Researcher: How does a small protein grip a site where greasy and aromatic side chains sit among charges and exposed backbone? It has to cover the first kind while replacing the water it strips from the rest. Here the site spans helices and loops of SdaR, the sugar diacid utilization regulator of Enterobacterales.

The target sequence is: MIEVGSKVQPQRQIYYFREMAMLCLFRVLEDSYMVNFFINNVRQLLEHDSGEVLLDTLSSFIANNAEPGKTSLLLGIHRNTLTYRLQQIKKHIQLDPMVFTDLTQLAVSVHCYRRLNPRQSEWIDSLS

The starting minibinder, 89 residues long, is: NEEDELSEEDEKLVFAMLEKGDKRAREIIEENGGNPEKDEKYYDHPDDPDYVLEALKEGDREEYLRLLKKMEKETGNLYAKAMIELLEQ

The predicted pose of the binder on its target:
Amino acid sequence: MIEVGSKVQPQRQIYYFREMAMLCLFRVLEDSYMVNFFINNVRQLLEHDSGEVLLDTLSSFIANNAEPGKTSLLLGIHRNTLTYRLQQIKKHIQLDPMVFTDLTQLAVSVHCYRRLNPRQSEWIDSLS
Amino acid sequence: NEEDELSEEDEKLVFAMLEKGDKRAREIIEENGGNPEKDEKYYDHPDDPDYVLEALKEGDREEYLRLLKKMEKETGNLYAKAMIELLEQ
Repeated sequence: MIEVGSKVQPQRQIYYFREMAMLCLFRVLEDSYMVNFFINNVRQLLEHDSGEVLLDTLSSFIANNAEPGKTSLLLGIHRNTLTYRLQQIKKHIQLDPMVFTDLTQLAVSVHCYRRLNPRQSEWIDSLS
Repeated sequence: NEEDELSEEDEKLVFAMLEKGDKRAREIIEENGGNPEKDEKYYDHPDDPDYVLEALKEGDREEYLRLLKKMEKETGNLYAKAMIELLEQ
């Protein structure tokens, strides 16, 4: 169906194929009506007065493998602040970042939103 | 449960207070010769989170301050020091 990953150095081909597979999946999702369900999760979060901070926090949490210690360190915040922000996300959009299946939905939501409303693409940079 | 949660106005105050505390804690770490981006003790304290955070979520400032002082005394936690400093201004 989709031809991907053919122009890279040999030692990087596996990483590009993994990246390309997920990008192809997200591309298919973006062409469907279902993408609005995922984008609406992020729009609902952004209705919070601190929604941009919460979205950045969620994005970093996802990018850092849902590891609270690593995430708080990289964001320059205390673990308690991270925990409070994650609980605020849960309160506002009723998806718990600490529950794997909810976080999976949130990761798709953040990805779709960032691609359709680009500001700063930290997700793509972290894959390089 | 709605009765156990802060009002929207109080949540904004907590959010702002946490941001100020994190900024101050980073300054204290740097003043003591540490690196906030590498000091895991500051950011990953198994002794800290639940009971201190619960007092914060319920808006009980006196209990929160008491627990922060306990945390600082027991661990020397610089985040706790920063938050105590801000709350006692």

Modeller: Every pose and binding effect here is a presumably sensible estimate from a structure prediction model, not a measurement. The binder meets the target mainly through helix 1, the following loop and helix 2. Each variant is compared with the current lead, initially the starting design.

Researcher: What happens with the binder replacements F to E at position 15 and L to V at position 53?

Modeller: The pair is predicted to be damaging. In helix 1, F15 lies against the target's S50, V53, L54, Y84 and R85, while L53 in helix 2 covers target T83 and Y84. The variant has no reliable pose. A charge in a partly greasy patch and a shorter side chain could both contribute.

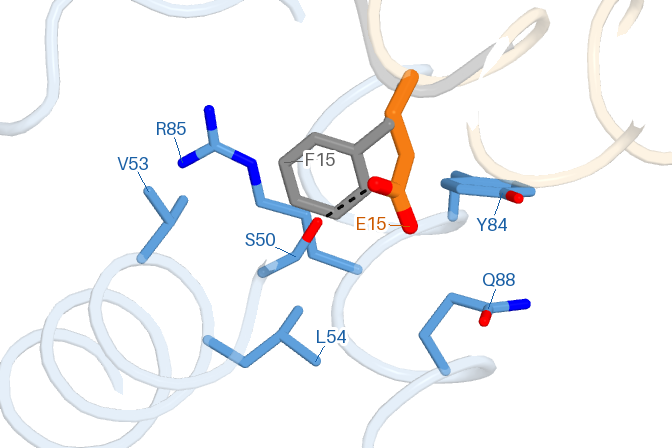
F to E at position 15, with the old side chain gray, the new one orange, and target residues including V53, L54 and Y84 blue. Each close-up shows one of several predicted models, with close polar atoms joined by dashes; the discussion ignores those that don't recur across predictions.

Researcher: And Y to W at position 43, with D to P at position 48?

Modeller: That variant is predicted to bind worse. In the binder's loop, Y43 rests on target S72, L73, G76 and I77, with a backbone hydrogen bond to S72, and D48 hydrogen-bonds to target H78. A larger ring or a rigid proline might distort the loop, though the model cannot place the variant securely.

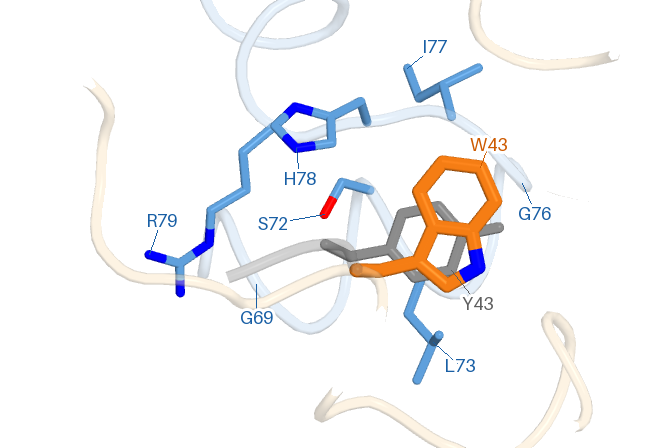
Y to W at position 43, near target S72, L73, G76 and I77.

Researcher: What about V to M at position 14 and F to Q at position 15?

Modeller: Binding is predicted to be weaker. Both original side chains touch target Y84, and their successors' contacts are uncertain. Glutamine is neutral, so losing the phenyl ring may matter even without an added charge, but methionine could share the blame.

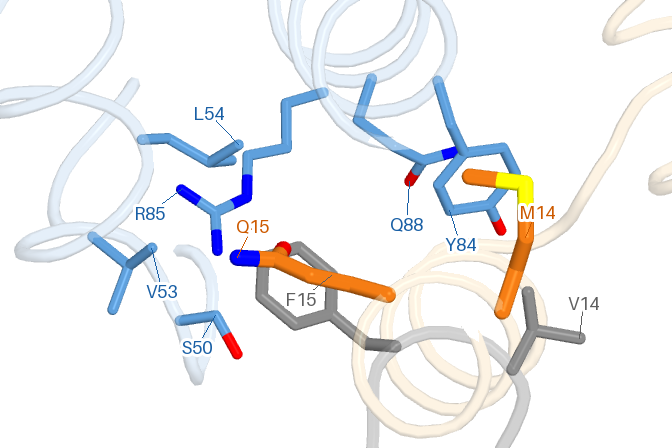
V to M at position 14 and F to Q at position 15, overlaid on the earlier pose near target V53, L54 and Y84.

Researcher: How do K to H at position 38 and D to N at position 48 fare?

Modeller: By the model, this variant is less likely to bind. In the loop, K38 only grazes target L73, while D48 bonds to target H78. Asparagine can also form hydrogen bonds, and without a dependable pose the contacts do not explain the decline.

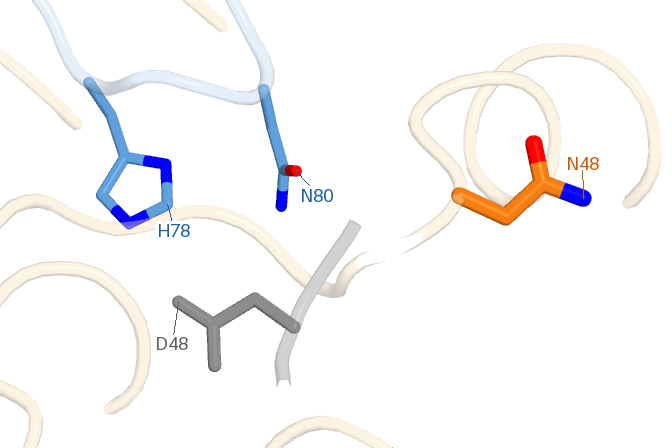
D to N at position 48, overlaid on the earlier pose beside target H78 and N80.

Researcher: Take V to D at position 14 with E to W at position 19.

Modeller: Together they are predicted to be harmful, and no clear binding arrangement emerges. On helix 1, V14 touches target Y84, and E19 skims target V53 and R85. Aspartate may be costly to shield from water beside that ring, or tryptophan may crowd the edge.

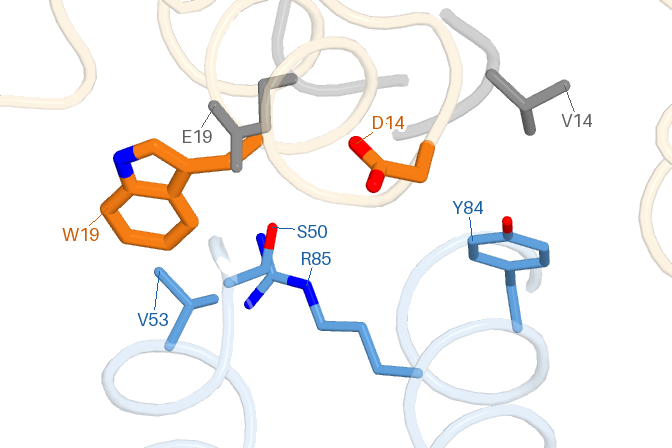
V to D at position 14 and E to W at position 19, with target S50, V53, Y84 and R85.

Researcher: What of D to E at position 44 and L to S at position 53?

Modeller: The prediction is worse binding. Loop residue D44 touches target G69 and forms a salt bridge with R79. Glutamate keeps the charge but moves it outward, while serine offers little of leucine's nonpolar cover for target T83 and Y84. Either might explain the unsettled pose.

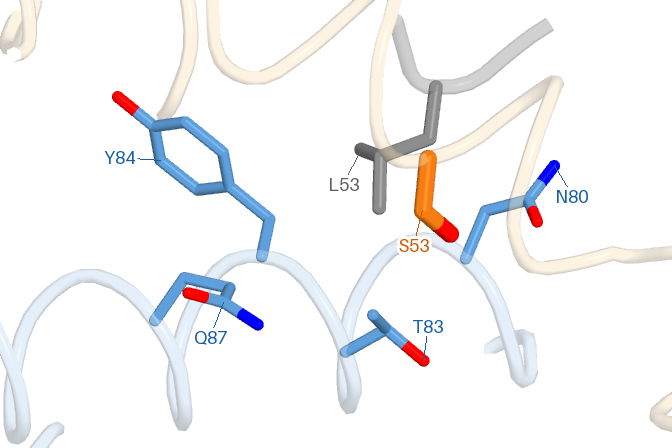
L to S at position 53, facing target T83, Y84 and Q87.

Researcher: And E to R at position 19, plus D to N at position 44?

Modeller: This variant is predicted to bind more weakly. Asparagine cannot keep the salt bridge to target R79, and arginine brings positive charge near target R85. Both explanations are inferences, since the new contacts are unresolved.

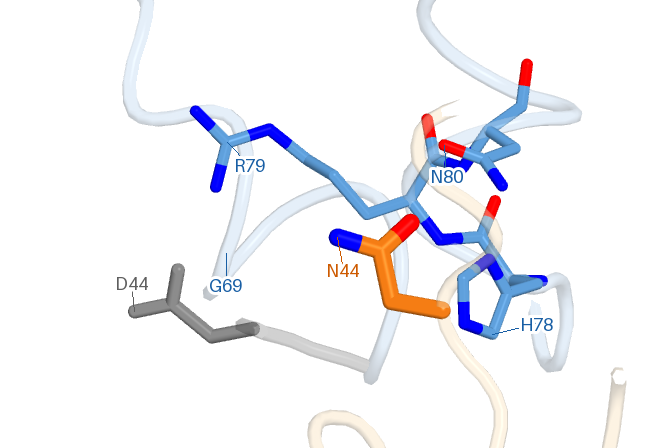
D to N at position 44, overlaid on the earlier pose near target G69 and R79.

Researcher: Suppose F to E at position 15 comes with E to D at position 37.

Modeller: That is predicted to be damaging, with no trustworthy pose. Loop residue E37 only brushes target L73, so losing F15's broad packing seems the likelier cause. Every variant so far lacking that ring does worse, although none changes it alone.

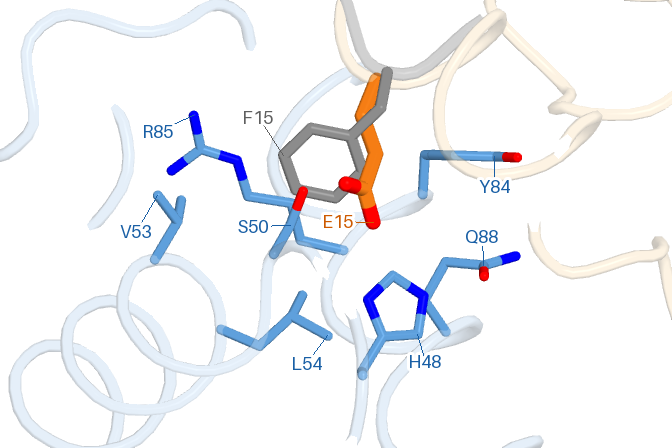
F to E at position 15, overlaid on the earlier pose among target S50, V53, L54, Y84 and R85.

Researcher: What about K to R at position 12 and L to M at position 18?

Modeller: The model makes this variant less likely to bind. On helix 1, K12 forms a salt bridge with target D49, and L18 nestles against target T81 and Y84. Both replacements preserve the general chemistry, so these contacts leave the loss of a convincing pose unexplained.

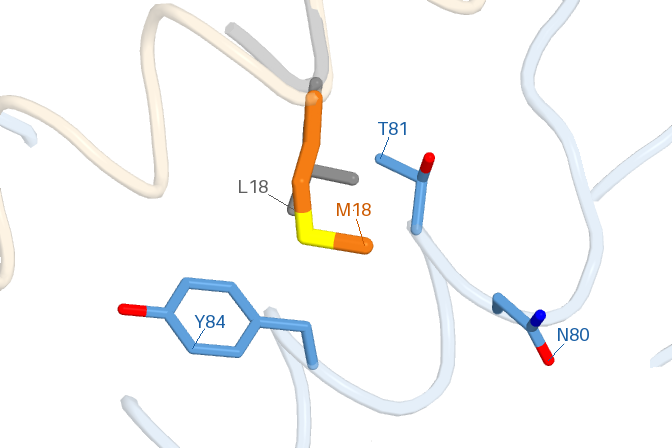
L to M at position 18, beside target N80, T81 and Y84.

Researcher: How does Y to D at position 42 do alone?

Modeller: It is predicted to be harmful. Y42 makes only glancing contact with target H78, yet the variant cannot be placed reliably. Perhaps the ring supports the binder's own loop, or another acid strains that already acidic stretch.

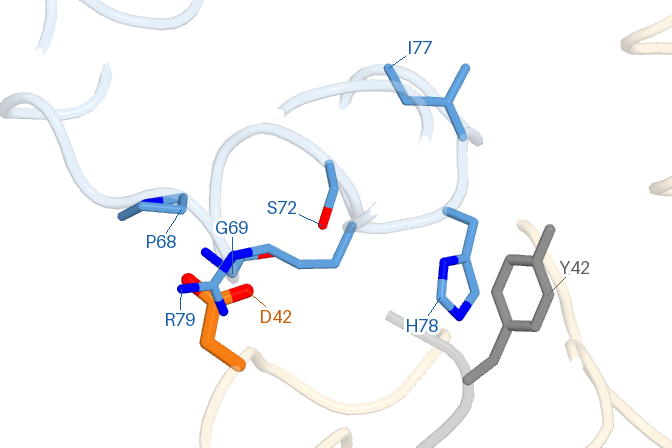
Y to D at position 42, overlaid on the earlier pose near target I77, H78 and R79.

Researcher: And E to P at position 19 with D to Q at position 44?

Modeller: Predicted binding is worse, so the starting design remains the current lead. Proline may disrupt helix 1, and glutamine lacks the charge that pairs D44 with target R79. The pose is too uncertain to show either effect.

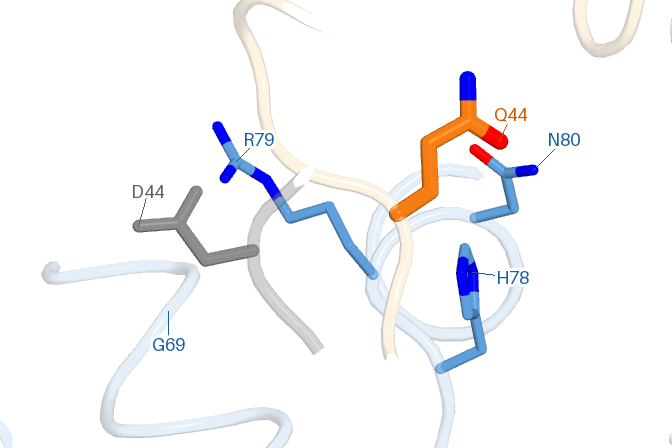
D to Q at position 44, overlaid on the earlier pose by target G69 and R79.

Researcher: What does E to R at position 37 do?

Modeller: It is predicted to be highly advantageous, and this variant becomes the current lead. Where glutamate scarcely reaches target L73, arginine hydrogen-bonds to the target backbone at L74 and L75. Binder R26 also gains a bond to the backbone of target G76. Arginine's long reach and hydrogen-bond donors plausibly suit exposed carbonyls here, though a shift in the wider pose may contribute.

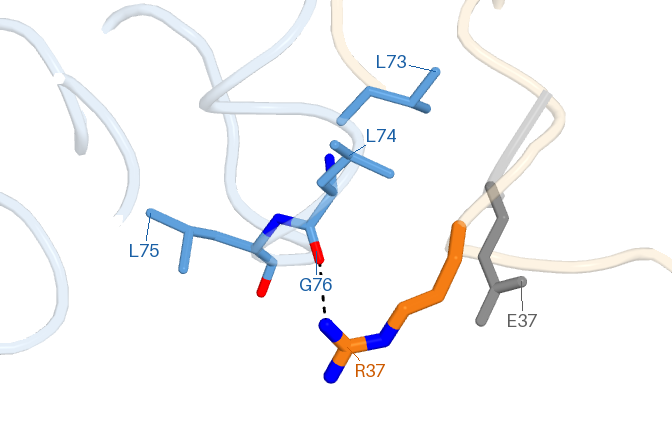
E to R at position 37, with target L73, L74, L75 and G76.

Researcher: On that background, what about A to W at position 25 and D to I at position 48?

Modeller: The variant is predicted to bind more tightly, and both replacements carry forward. In the lead it displaces, neither A25 nor D48 has a steady target contact, so D48's original bond is already gone. Now W25 on helix 1 leans on target H78, and I48 meets target N80. Added packing probably helps, but the credit cannot be divided.

Elsewhere, binder Y43 gains contact with target G69 and S72, and its backbone bonds to R79. Binder E11 loses its backbone bond to target Y84 and its packing against K91, and binder R37 loses its bond to target L74.

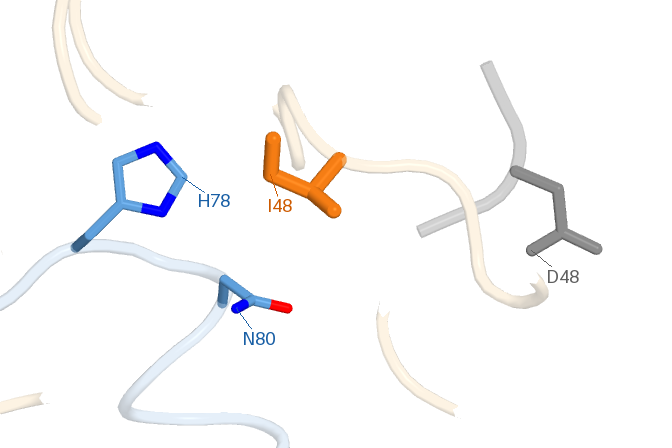
D to I at position 48, with the old binder overlaid on the new pose near target H78 and N80.

Researcher: How about L to F at position 53?

Modeller: It is predicted to be tolerated, with about the same standing, and the current lead keeps leucine. Phenylalanine retains contact with target T83 and Y84 and adds N80. However, binder K57 stops resting on target Y84, and binder Y79 on target N80, so the ring may simply displace its neighbours' contributions.

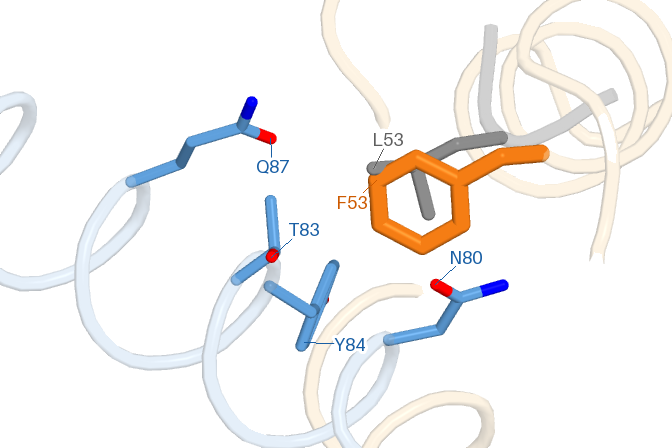
L to F at position 53, against target N80, T83 and Y84.

Researcher: And H to F at position 45?

Modeller: That is predicted to be severely damaging, and histidine stays. H45 has just a marginal contact with target R79, which does not explain so large a drop or the lack of a credible pose. Its polar ring may help shape the binder's loop.

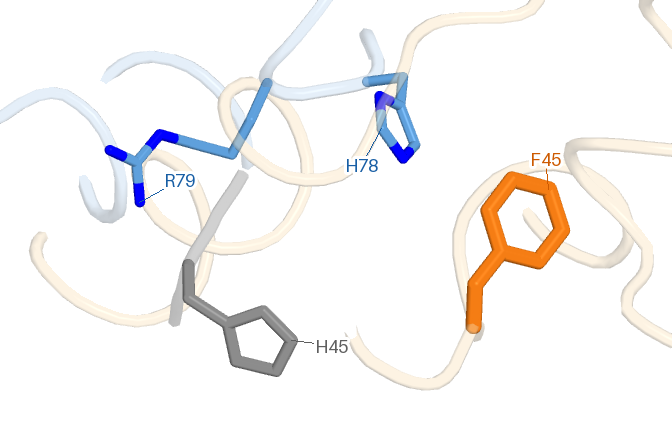
H to F at position 45, overlaid on the earlier pose beside target H78 and R79.

Researcher: What happens with K to E at position 12 and R to D at position 37?

Modeller: The pair is predicted to be helpful, making this variant the current lead. K12's salt bridge to target D49 is lost, but E12 still touches D49 and hydrogen-bonds to the backbone and side chain of target S50. Those bonds may outweigh the repulsion between neighbouring acids.

By this stage R37 merely grazes target L73, as does D37, which may be why arginine is dispensable. Binder R26 also loses its bond to the backbone of target G76. Neither replacement's effect is isolated.

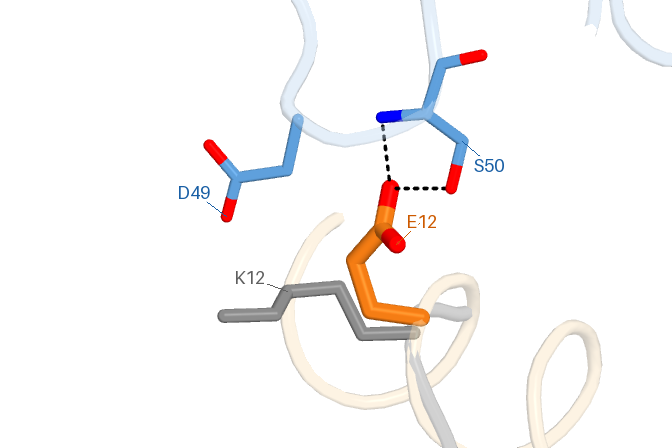
K to E at position 12, beside target D49 and S50.

Researcher: Which design comes out best overall?

Modeller: That latest variant, which is predicted to bind far better than the start and has a confidently modelled interface. Its net replacements are K to E at position 12, A to W at position 25, E to D at position 37 and D to I at position 48.

Its sequence is: NEEDELSEEDEELVFAMLEKGDKRWREIIEENGGNPDKDEKYYDHPDIPDYVLEALKEGDREEYLRLLKKMEKETGNLYAKAMIELLEQ

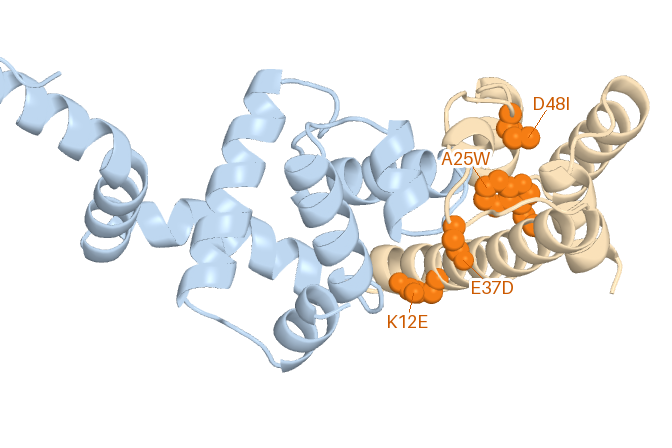
The final complex, with the target pale blue, the binder pale orange and side chains that differ from the start as orange spheres.

Researcher: So what does this target want from a binder?

Modeller: The predictions favor nonpolar cover around target Y84, supplied by binder V14, aromatic F15, L18 and a large hydrophobe at position 53, either leucine or phenylalanine. Around target H78 and N80, they favor bulky W25 and I48 together, alongside binder Y79.

Polar contacts frame that packing. Binder E11 pairs with target K91, E12 bonds to target S50, and D22 bonds to target T81 and the H78 backbone. The backbones of binder Y43 and D44 engage target R79. Arginine at position 37 is favored in a setting where it reaches the target backbone, but the best design does without it.

The predictions argue against aspartate at binder position 42 and especially phenylalanine at 45, although the original residues hardly meet the target. More tentatively, because those replacements come in pairs, they discourage polar side chains at 14, 15 and 53, proline within helix 1, and replacing D44.